# Binding the strands of a cupin domain

The surface this binder covers is a spread of β-strands edged by loops, with aromatic and aliphatic side chains lying among polar and charged ones. It belongs to an (S)-ureidoglycine aminohydrolase cupin domain-containing protein from Burkholderiales. The 70-residue minibinder meets it mainly through two helices and the long loop that follows them. All structures and binding outcomes here are computed predictions, with nothing measured.

Target sequence: MSKLIRIETQDLSRAKSGKPSRPISGNTTYLTLESFTASNDQLSSGVWEATAGSFRSNCAGYVEFCHILEGRCRVVDPDGTSHSFAAGDSFVLPEGFTGHWEVDERVKKVFFIAQTNSSGA

Starting binder sequence: SNLSKEEELEAFAEAARDVLRENGGSEKSFAAFAAFVEIAAEGLKKGPKPDVVKDDDPDAEEKYEALKKQ

A model of the two together, with the target as the first chain:
């Protein structure tokens, strides 16, 4: 039986680095630290930090809850509607979301992801 | 795993609510998280999809290309 595991939000020294697979502008790089997974990897959580820039999202087969810890970003719907977020703000990227991120100042978020078993469209 | 999927989801949700409490989560944050949990619960009933690739995974591009080759 697993006990609750705390989500590390401050020490990213062991995080994996990466670059967006679908960049738009800037040279965004990010760090991801996955704190734990459950239910055969259907559930996962961790911390993500990204440098300024923009890139596309495609939430195929999963939903993501985001809570911003630091920085500023905008998330833009496919129809062009822009939503601004800063520390303390939360939002959900729904399954099939195909909008994009615009990171204005290095942003850090905690994320919670659940697989939904739907194909993205 | 010794816990049911529902028990694991509840433990996961409690961890998230703690993070929200400690990091400035608003009433809107908790409401959005509750909606997320409802969606997650439905997904757990249907089982995992082994070829999901997350956009913020540092290896996402490599994994995506590997899936296309299979």

Each trial makes one or more swaps in the running best, initially the starting binder, and is compared with it. Swaps carry forward only when they produce a new running best.

## Helix 2 and the loops on either side

Is F33Y an upgrade? No, it is a predicted downgrade. The binder's Phe33, in helix 2, rests against the target's Phe65, and tyrosine keeps that contact. Elsewhere, binder Ala32 gains target Phe65 while binder Leu9 loses target Leu43. The added hydroxyl may be costly to bury in these nonpolar surroundings without a hydrogen-bond partner.

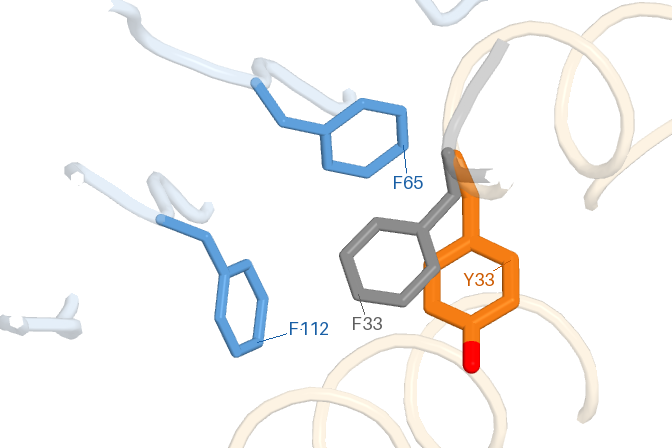
F33Y is shown with the old side chain in gray, the new one in orange, and the target's Phe65 and Phe112 in blue. In every panel, a dashed line is a polar contact in that particular model; the description keeps to bonds found in a majority of the models.

How does predicted affinity change with V52F? It holds about steady. In the binder's long loop, Val52 touches the target's Gly61, Tyr62 and Gln115, and phenylalanine keeps all but Gly61. Binder Lys54 loses contacts while helix 3 gains some, so the changes may cancel.

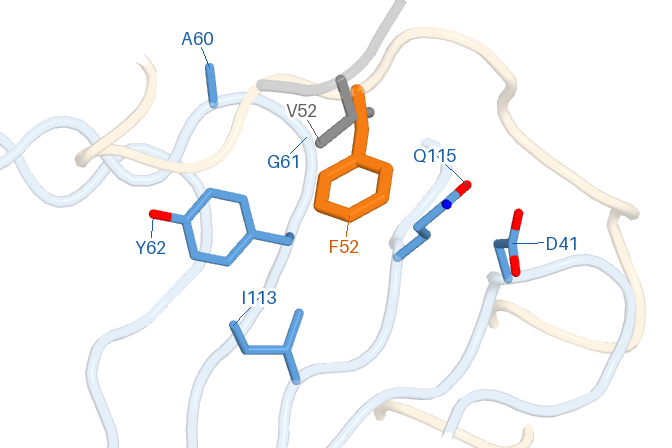
V52F is shown among the target's Gly61, Tyr62, Ile113 and Gln115.

What would you expect from G24S? Expect roughly unchanged binding. The binder's Gly24, in the turn between helices 1 and 2, only grazes the target's His67 and Gly88. Serine does the same, so this small side chain seems to fit without adding anything.

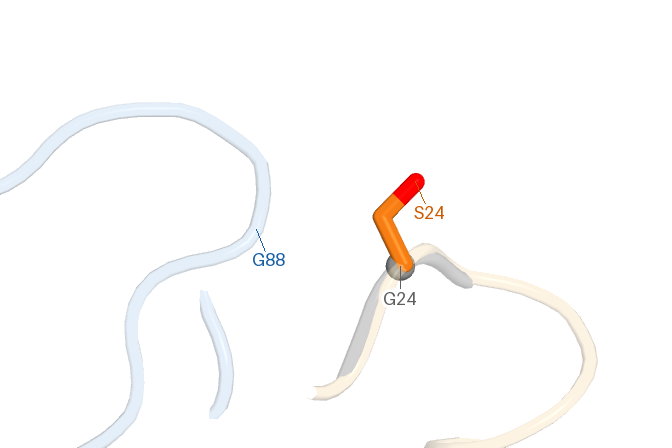
G24S is shown beside the target's Gly88.

Is G25L an upgrade? No, the prediction is a large downgrade. The binder's Gly25 also lies at the fringe of target His67 and Gly88, but the leucine variant cannot be placed reliably on the target, leaving no contacts to compare. The turn may need glycine's backbone freedom, or may lack room for a bulky side chain.

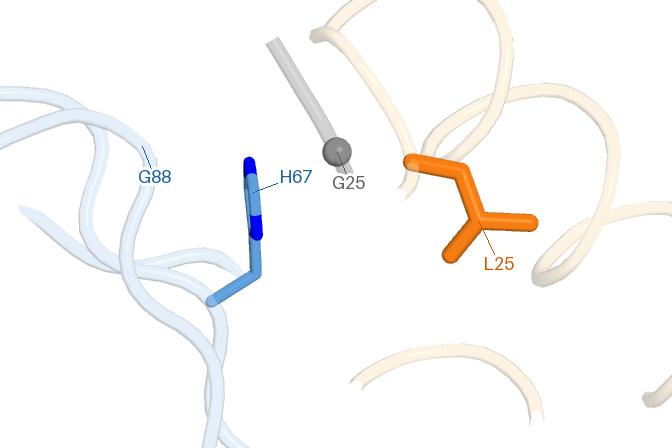
G25L is shown with the target's His67 and Gly88.

What happens to predicted affinity with F36L+D55K? It falls. The binder's Phe36, in helix 2, spans the target's Val63 to Phe65 on one strand and Phe112 to Ala114 on another. Leucine reaches only the first stretch. In the long loop, binder Asp55 hydrogen-bonds to target Tyr30, Asn58 and Tyr62, whereas lysine finds no lasting partner. The binder also shifts position. Either loss could explain the result, and this trial cannot separate them.

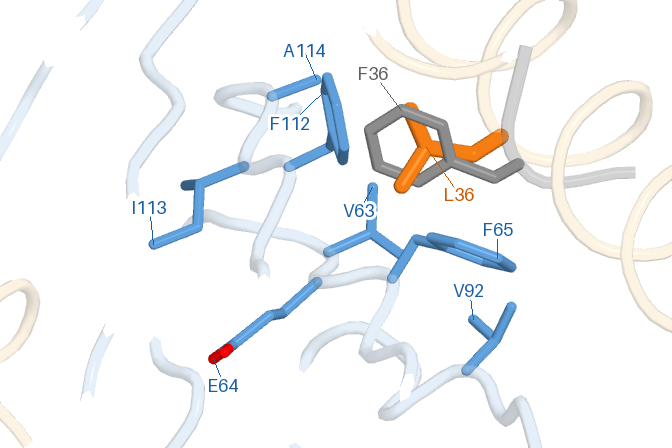
F36L is shown against the target's Val63 to Phe65 and Phe112 to Ala114.

## Helix 1 and the start of the long loop

What would you expect if A15I were applied? Expect about the same binding. The binder's Ala15, in helix 1, has no stable contact, while isoleucine reaches the target's Ile5, Ile7, Phe36 and Phe112. However, the backbones of binder Gly43 and Lys49 lose hydrogen bonds to target Gln42 and Gln115, which may offset the added hydrophobic contact.

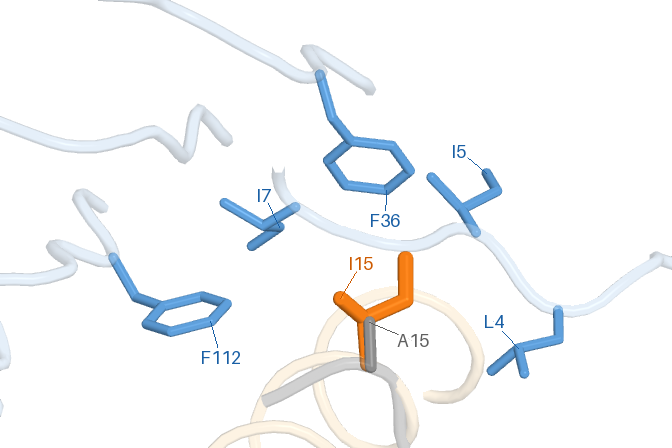
A15I is shown with the target's Ile5, Ile7, Phe36 and Phe112.

Is K49N an upgrade? Yes, it is a predicted upgrade. The binder's Lys49 hydrogen-bonds through its backbone to target Gln115 and leans on Asn117. Asparagine keeps these contacts, settles against target Thr116 and hydrogen-bonds to its backbone. A short amide plausibly suits this stretch of backbone better than a long, flexible lysine, though contacts also change farther along the binder's loop. K49N joins the running best.

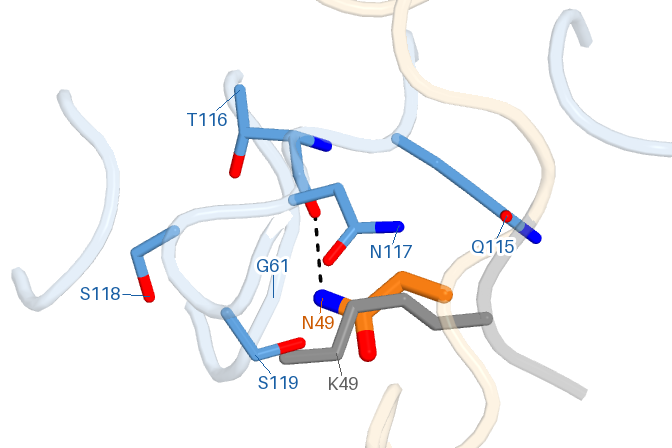
K49N is shown beside the target's Gln115, Thr116 and Asn117.

How does predicted affinity respond to L20Y+F33M? It falls sharply. The binder's Leu20, in helix 1, nestles against the target's Phe65 and His67. Tyrosine holds neither, and binder Asn23 loses its backbone hydrogen bond to that histidine. Methionine at binder position 33 still meets target Phe65. The contacts suggest that tyrosine fits poorly, but methionine may share the blame.

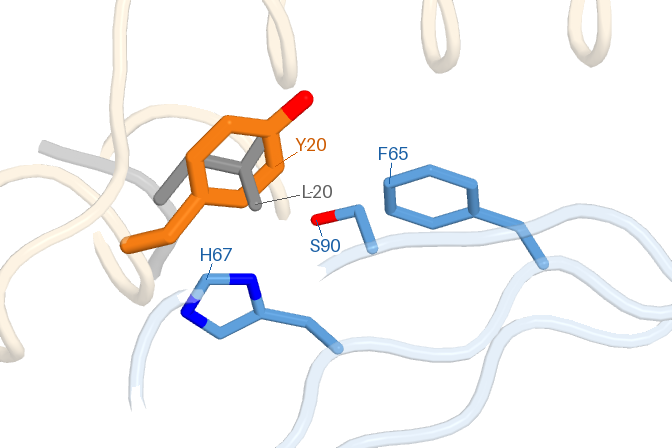
L20Y is shown with the target's Phe65, His67 and Ser90.

What should you expect from K46T+P48L? Expect weaker binding, most likely. Where helix 2 gives way to the long loop, the binder's Lys46 and Pro48 both make backbone hydrogen bonds to target Asn117. Threonine only brushes that residue, and leucine trades proline's contacts with target Gln42 and Asn117 for Asn40. Losing proline's rigidity may loosen this corner, although neither swap is tested alone.

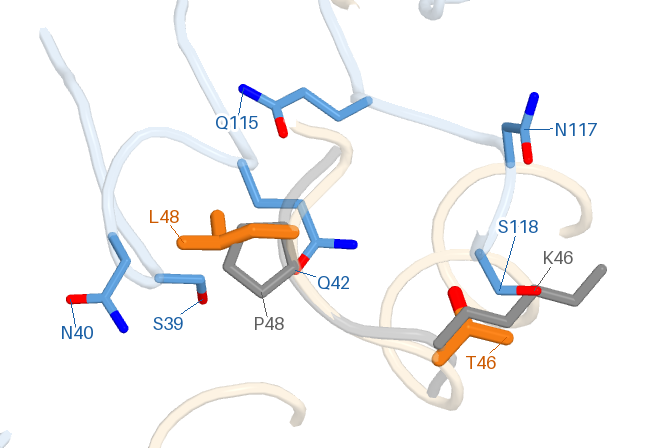
K46T+P48L is shown near the target's Asn40, Gln42 and Asn117.

Is P48H+D55W an upgrade? No, it is modelled as a downgrade. Histidine at binder position 48 likewise leaves target Gln42 and Asn117 for Asn40. In the running best, binder Asp55 forms a salt bridge with target Arg22 and hydrogen bonds with Ser21, Ser57 and Asn58, while tryptophan merely skims target Ala60. The binder shifts, and its Asn49 loses its hydrogen bonds. A large uncharged ring seems ill suited to this polar patch, but either swap could be responsible.

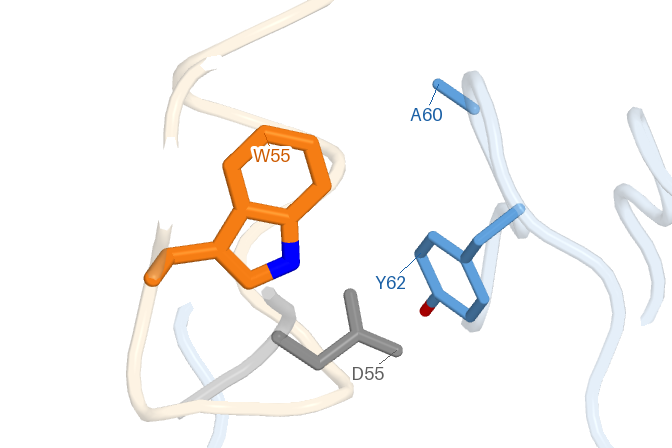
D55W is shown with the target's Ala60 and Tyr62, the old binder overlaid on the new pose.

Which way does predicted affinity move with A11L+A16G? It rises. In helix 1, the binder's Ala11 has no regular partner, whereas leucine reaches the target's Met1, Ile5 and Phe36. Glycine at binder position 16 gives up most of alanine's contact with target Phe112, which binder Val19 and Phe33 now touch. Leucine may bury more nonpolar surface while glycine lets its neighbours move closer, but their shares are unknown. Both swaps enter the running best.

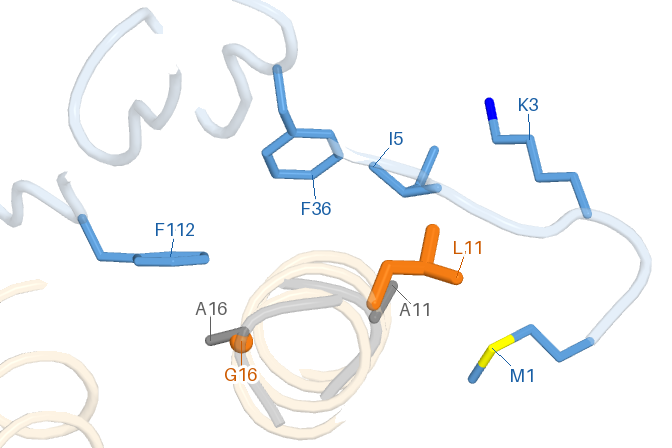
A11L+A16G is shown with the target's Met1, Ile5, Phe36 and Phe112.

## Along the long loop

What would you expect of K46I+V53Y? Expect little change in binding. The binder's Lys46 hydrogen-bonds to the backbone of target Gly120, and isoleucine lies against target Asn117 instead. Tyrosine at binder position 53 loses valine's packing against target Ala60 but keeps the hydrogen bond between their backbones. That bond needs no particular side chain, which may help explain the tolerance.

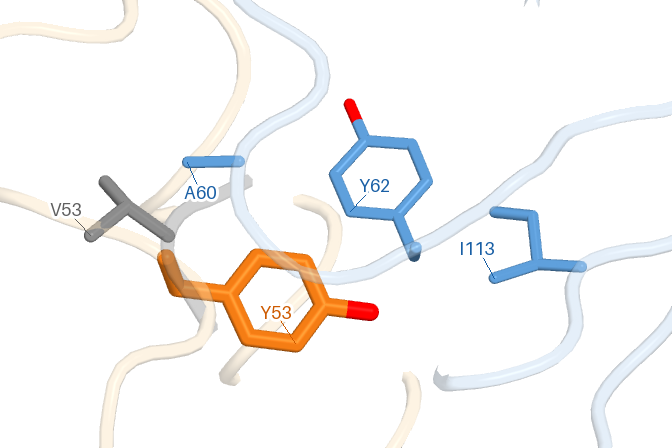
V53Y is shown beside the target's Ala60, Tyr62 and Ile113.

Is D56N+E61P an upgrade? Yes, the prediction is an upgrade. The binder's Asp56 rests on target Tyr30, while asparagine sits against target Trp48 and Phe111 and makes a backbone hydrogen bond to Thr32. A neutral amide is probably easier to bury among aromatic rings, and the aspartate lies near the target's like-charged Glu64 in the starting complex. In helix 3, proline gives up binder Glu61's salt bridge to target Arg22 and scarcely reaches Ser21. The gain belongs to the pair, and both swaps carry forward.

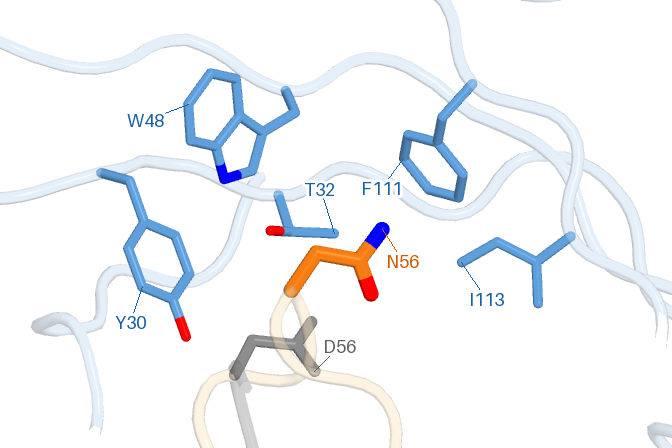
D56N is shown with the target's Tyr30, Thr32, Trp48 and Phe111, the old binder overlaid on the new pose.

What does D18I+P58Y do to predicted affinity? It lowers it. Isoleucine at binder position 18, in helix 1, firms up a marginal contact with target Leu4. In the loop, binder Pro58 fits against target Lys16, Ser17, Tyr30 and Thr32, but tyrosine keeps only Lys16 and Ser17. Binder Lys54 also loses a salt bridge to target Asp41. The losses in the loop may outweigh the added helix contact.

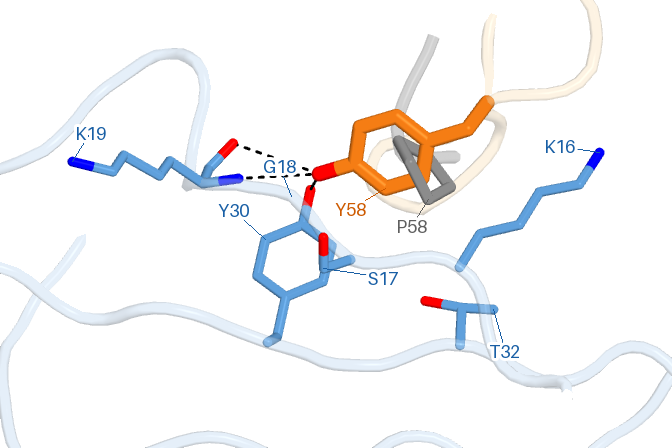
P58Y is shown with the target's Lys16, Ser17, Tyr30 and Thr32.

## The helix pair across the strands

What would you expect if D18N+N23L were applied? Expect weaker binding, probably. Binder position 18 stays at the edge of target Leu4. In the turn, leucine keeps binder Asn23's contact with target Leu69 but loses its backbone hydrogen bond to His67. Asparagine readily adopts turn conformations that leucine disfavors, which is a possible cause, though the swaps are not separated.

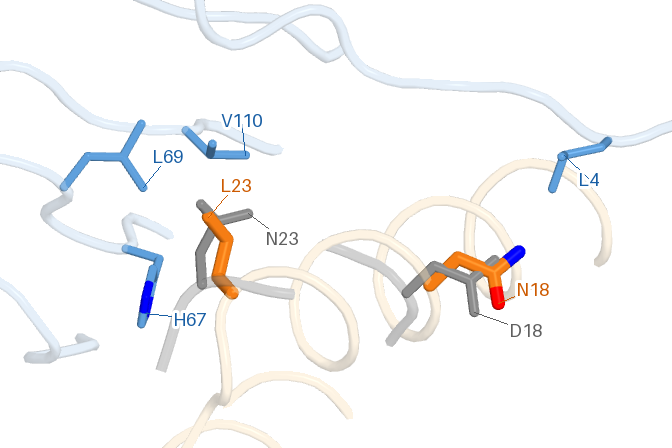
D18N+N23L is shown with the target's Leu4, His67 and Leu69.

Is A40V+P48N an upgrade? No, it is a large predicted downgrade. In helix 2, valine presses on target Ala114, which the binder's Ala40 hardly reaches. Asparagine at binder position 48 abandons proline's contacts with target Asn40 and Gln42. The binder shifts, with its Phe36 losing target Ala114, its Ile39 losing Val63 and its Leu9 losing Leu43. Valine may wedge the helix away, the loop may slacken without proline, or both.

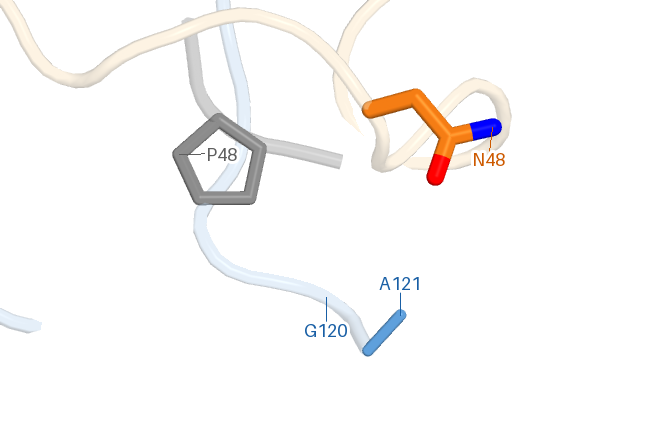
P48N is shown near the target's Gly120 and Ala121, the old binder overlaid on the new pose.

How does F36W change predicted affinity? It stays about level. Tryptophan covers the same target strands as the binder's Phe36 and adds hydrogen bonds to the backbones of target Val63 and Phe112. Binder Phe12 gains contacts too. The larger ring appears to fit, but the contacts do not explain why it brings no benefit.

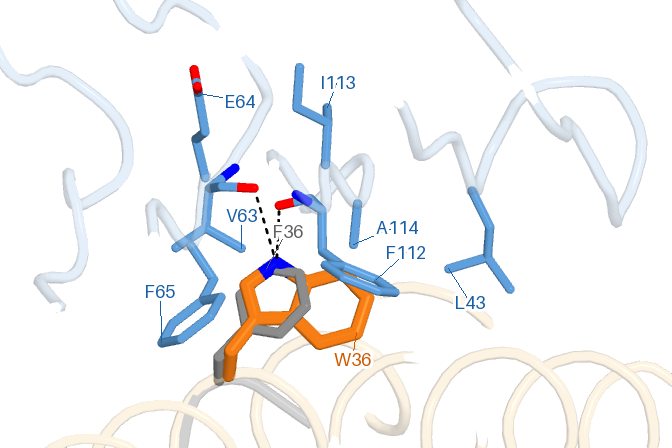
F36W is shown against the target's Val63 to Phe65 and Phe112 to Ala114.

What would you expect from F12V+A40G? Expect binding to stay much the same. The binder's Phe12, in helix 1, touches the target's Phe36, Leu43, Ser44 and Phe112, and valine loses only Ser44. Glycine at binder position 40 remains as marginal as alanine. A smaller side chain at position 12 seems adequate here, perhaps because it keeps the nonpolar partners.

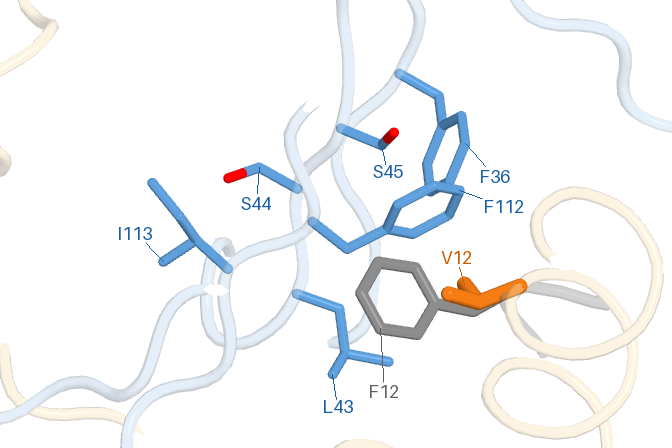
F12V is shown with the target's Phe36, Leu43, Ser44 and Phe112.

## The whole interface

The best design overall carries A11L+A16G+K49N+D56N+E61P. It is predicted to bind far better than the starting binder, and its interface is modelled with confidence.

Final binder sequence: SNLSKEEELELFAEAGRDVLRENGGSEKSFAAFAAFVEIAAEGLKKGPNPDVVKDNDPDAPEKYEALKKQ

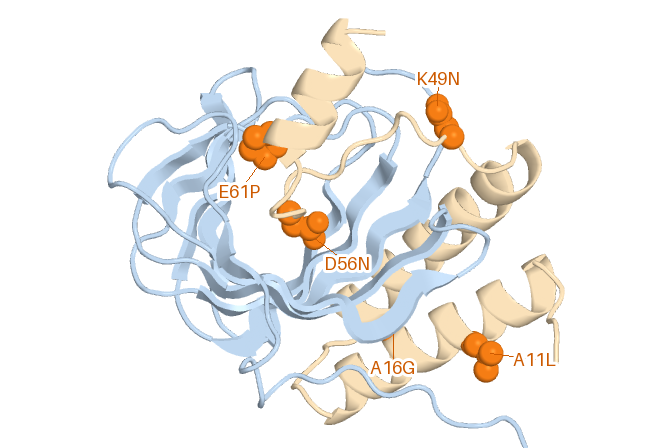
The final complex is shown with the target in pale blue, the binder in pale orange, and side chains that differ from the start as orange spheres.

Over the target's Leu43, Phe65 and Phe112, the predictions favor a nonpolar helical face. On the binder, that means leucine at 20, phenylalanine at 33, a large aromatic at 36 and a hydrophobic residue at 12, where size seems less important. They also favor binder Leu11 together with Gly16, a very small residue at 40, and a turn that keeps Asn23 and Gly25.

In the binder's long loop, the predictions favor asparagine at 49, aspartate at 55 near the target's Arg22, prolines at 48 and 58, and a neutral amide at 56 paired with Pro61 in helix 3. Of these, only Asn49 is supported by a single swap.

The predictions argue against a hydroxyl on the binder's ring at 33 and bulk at 25. Less certainly, since the evidence comes from paired swaps, they argue against tyrosine at 20, valine at 40, and replacing Asp55 or either loop proline. Extra contact alone, as with A15I or F36W, is not enough to raise predicted affinity.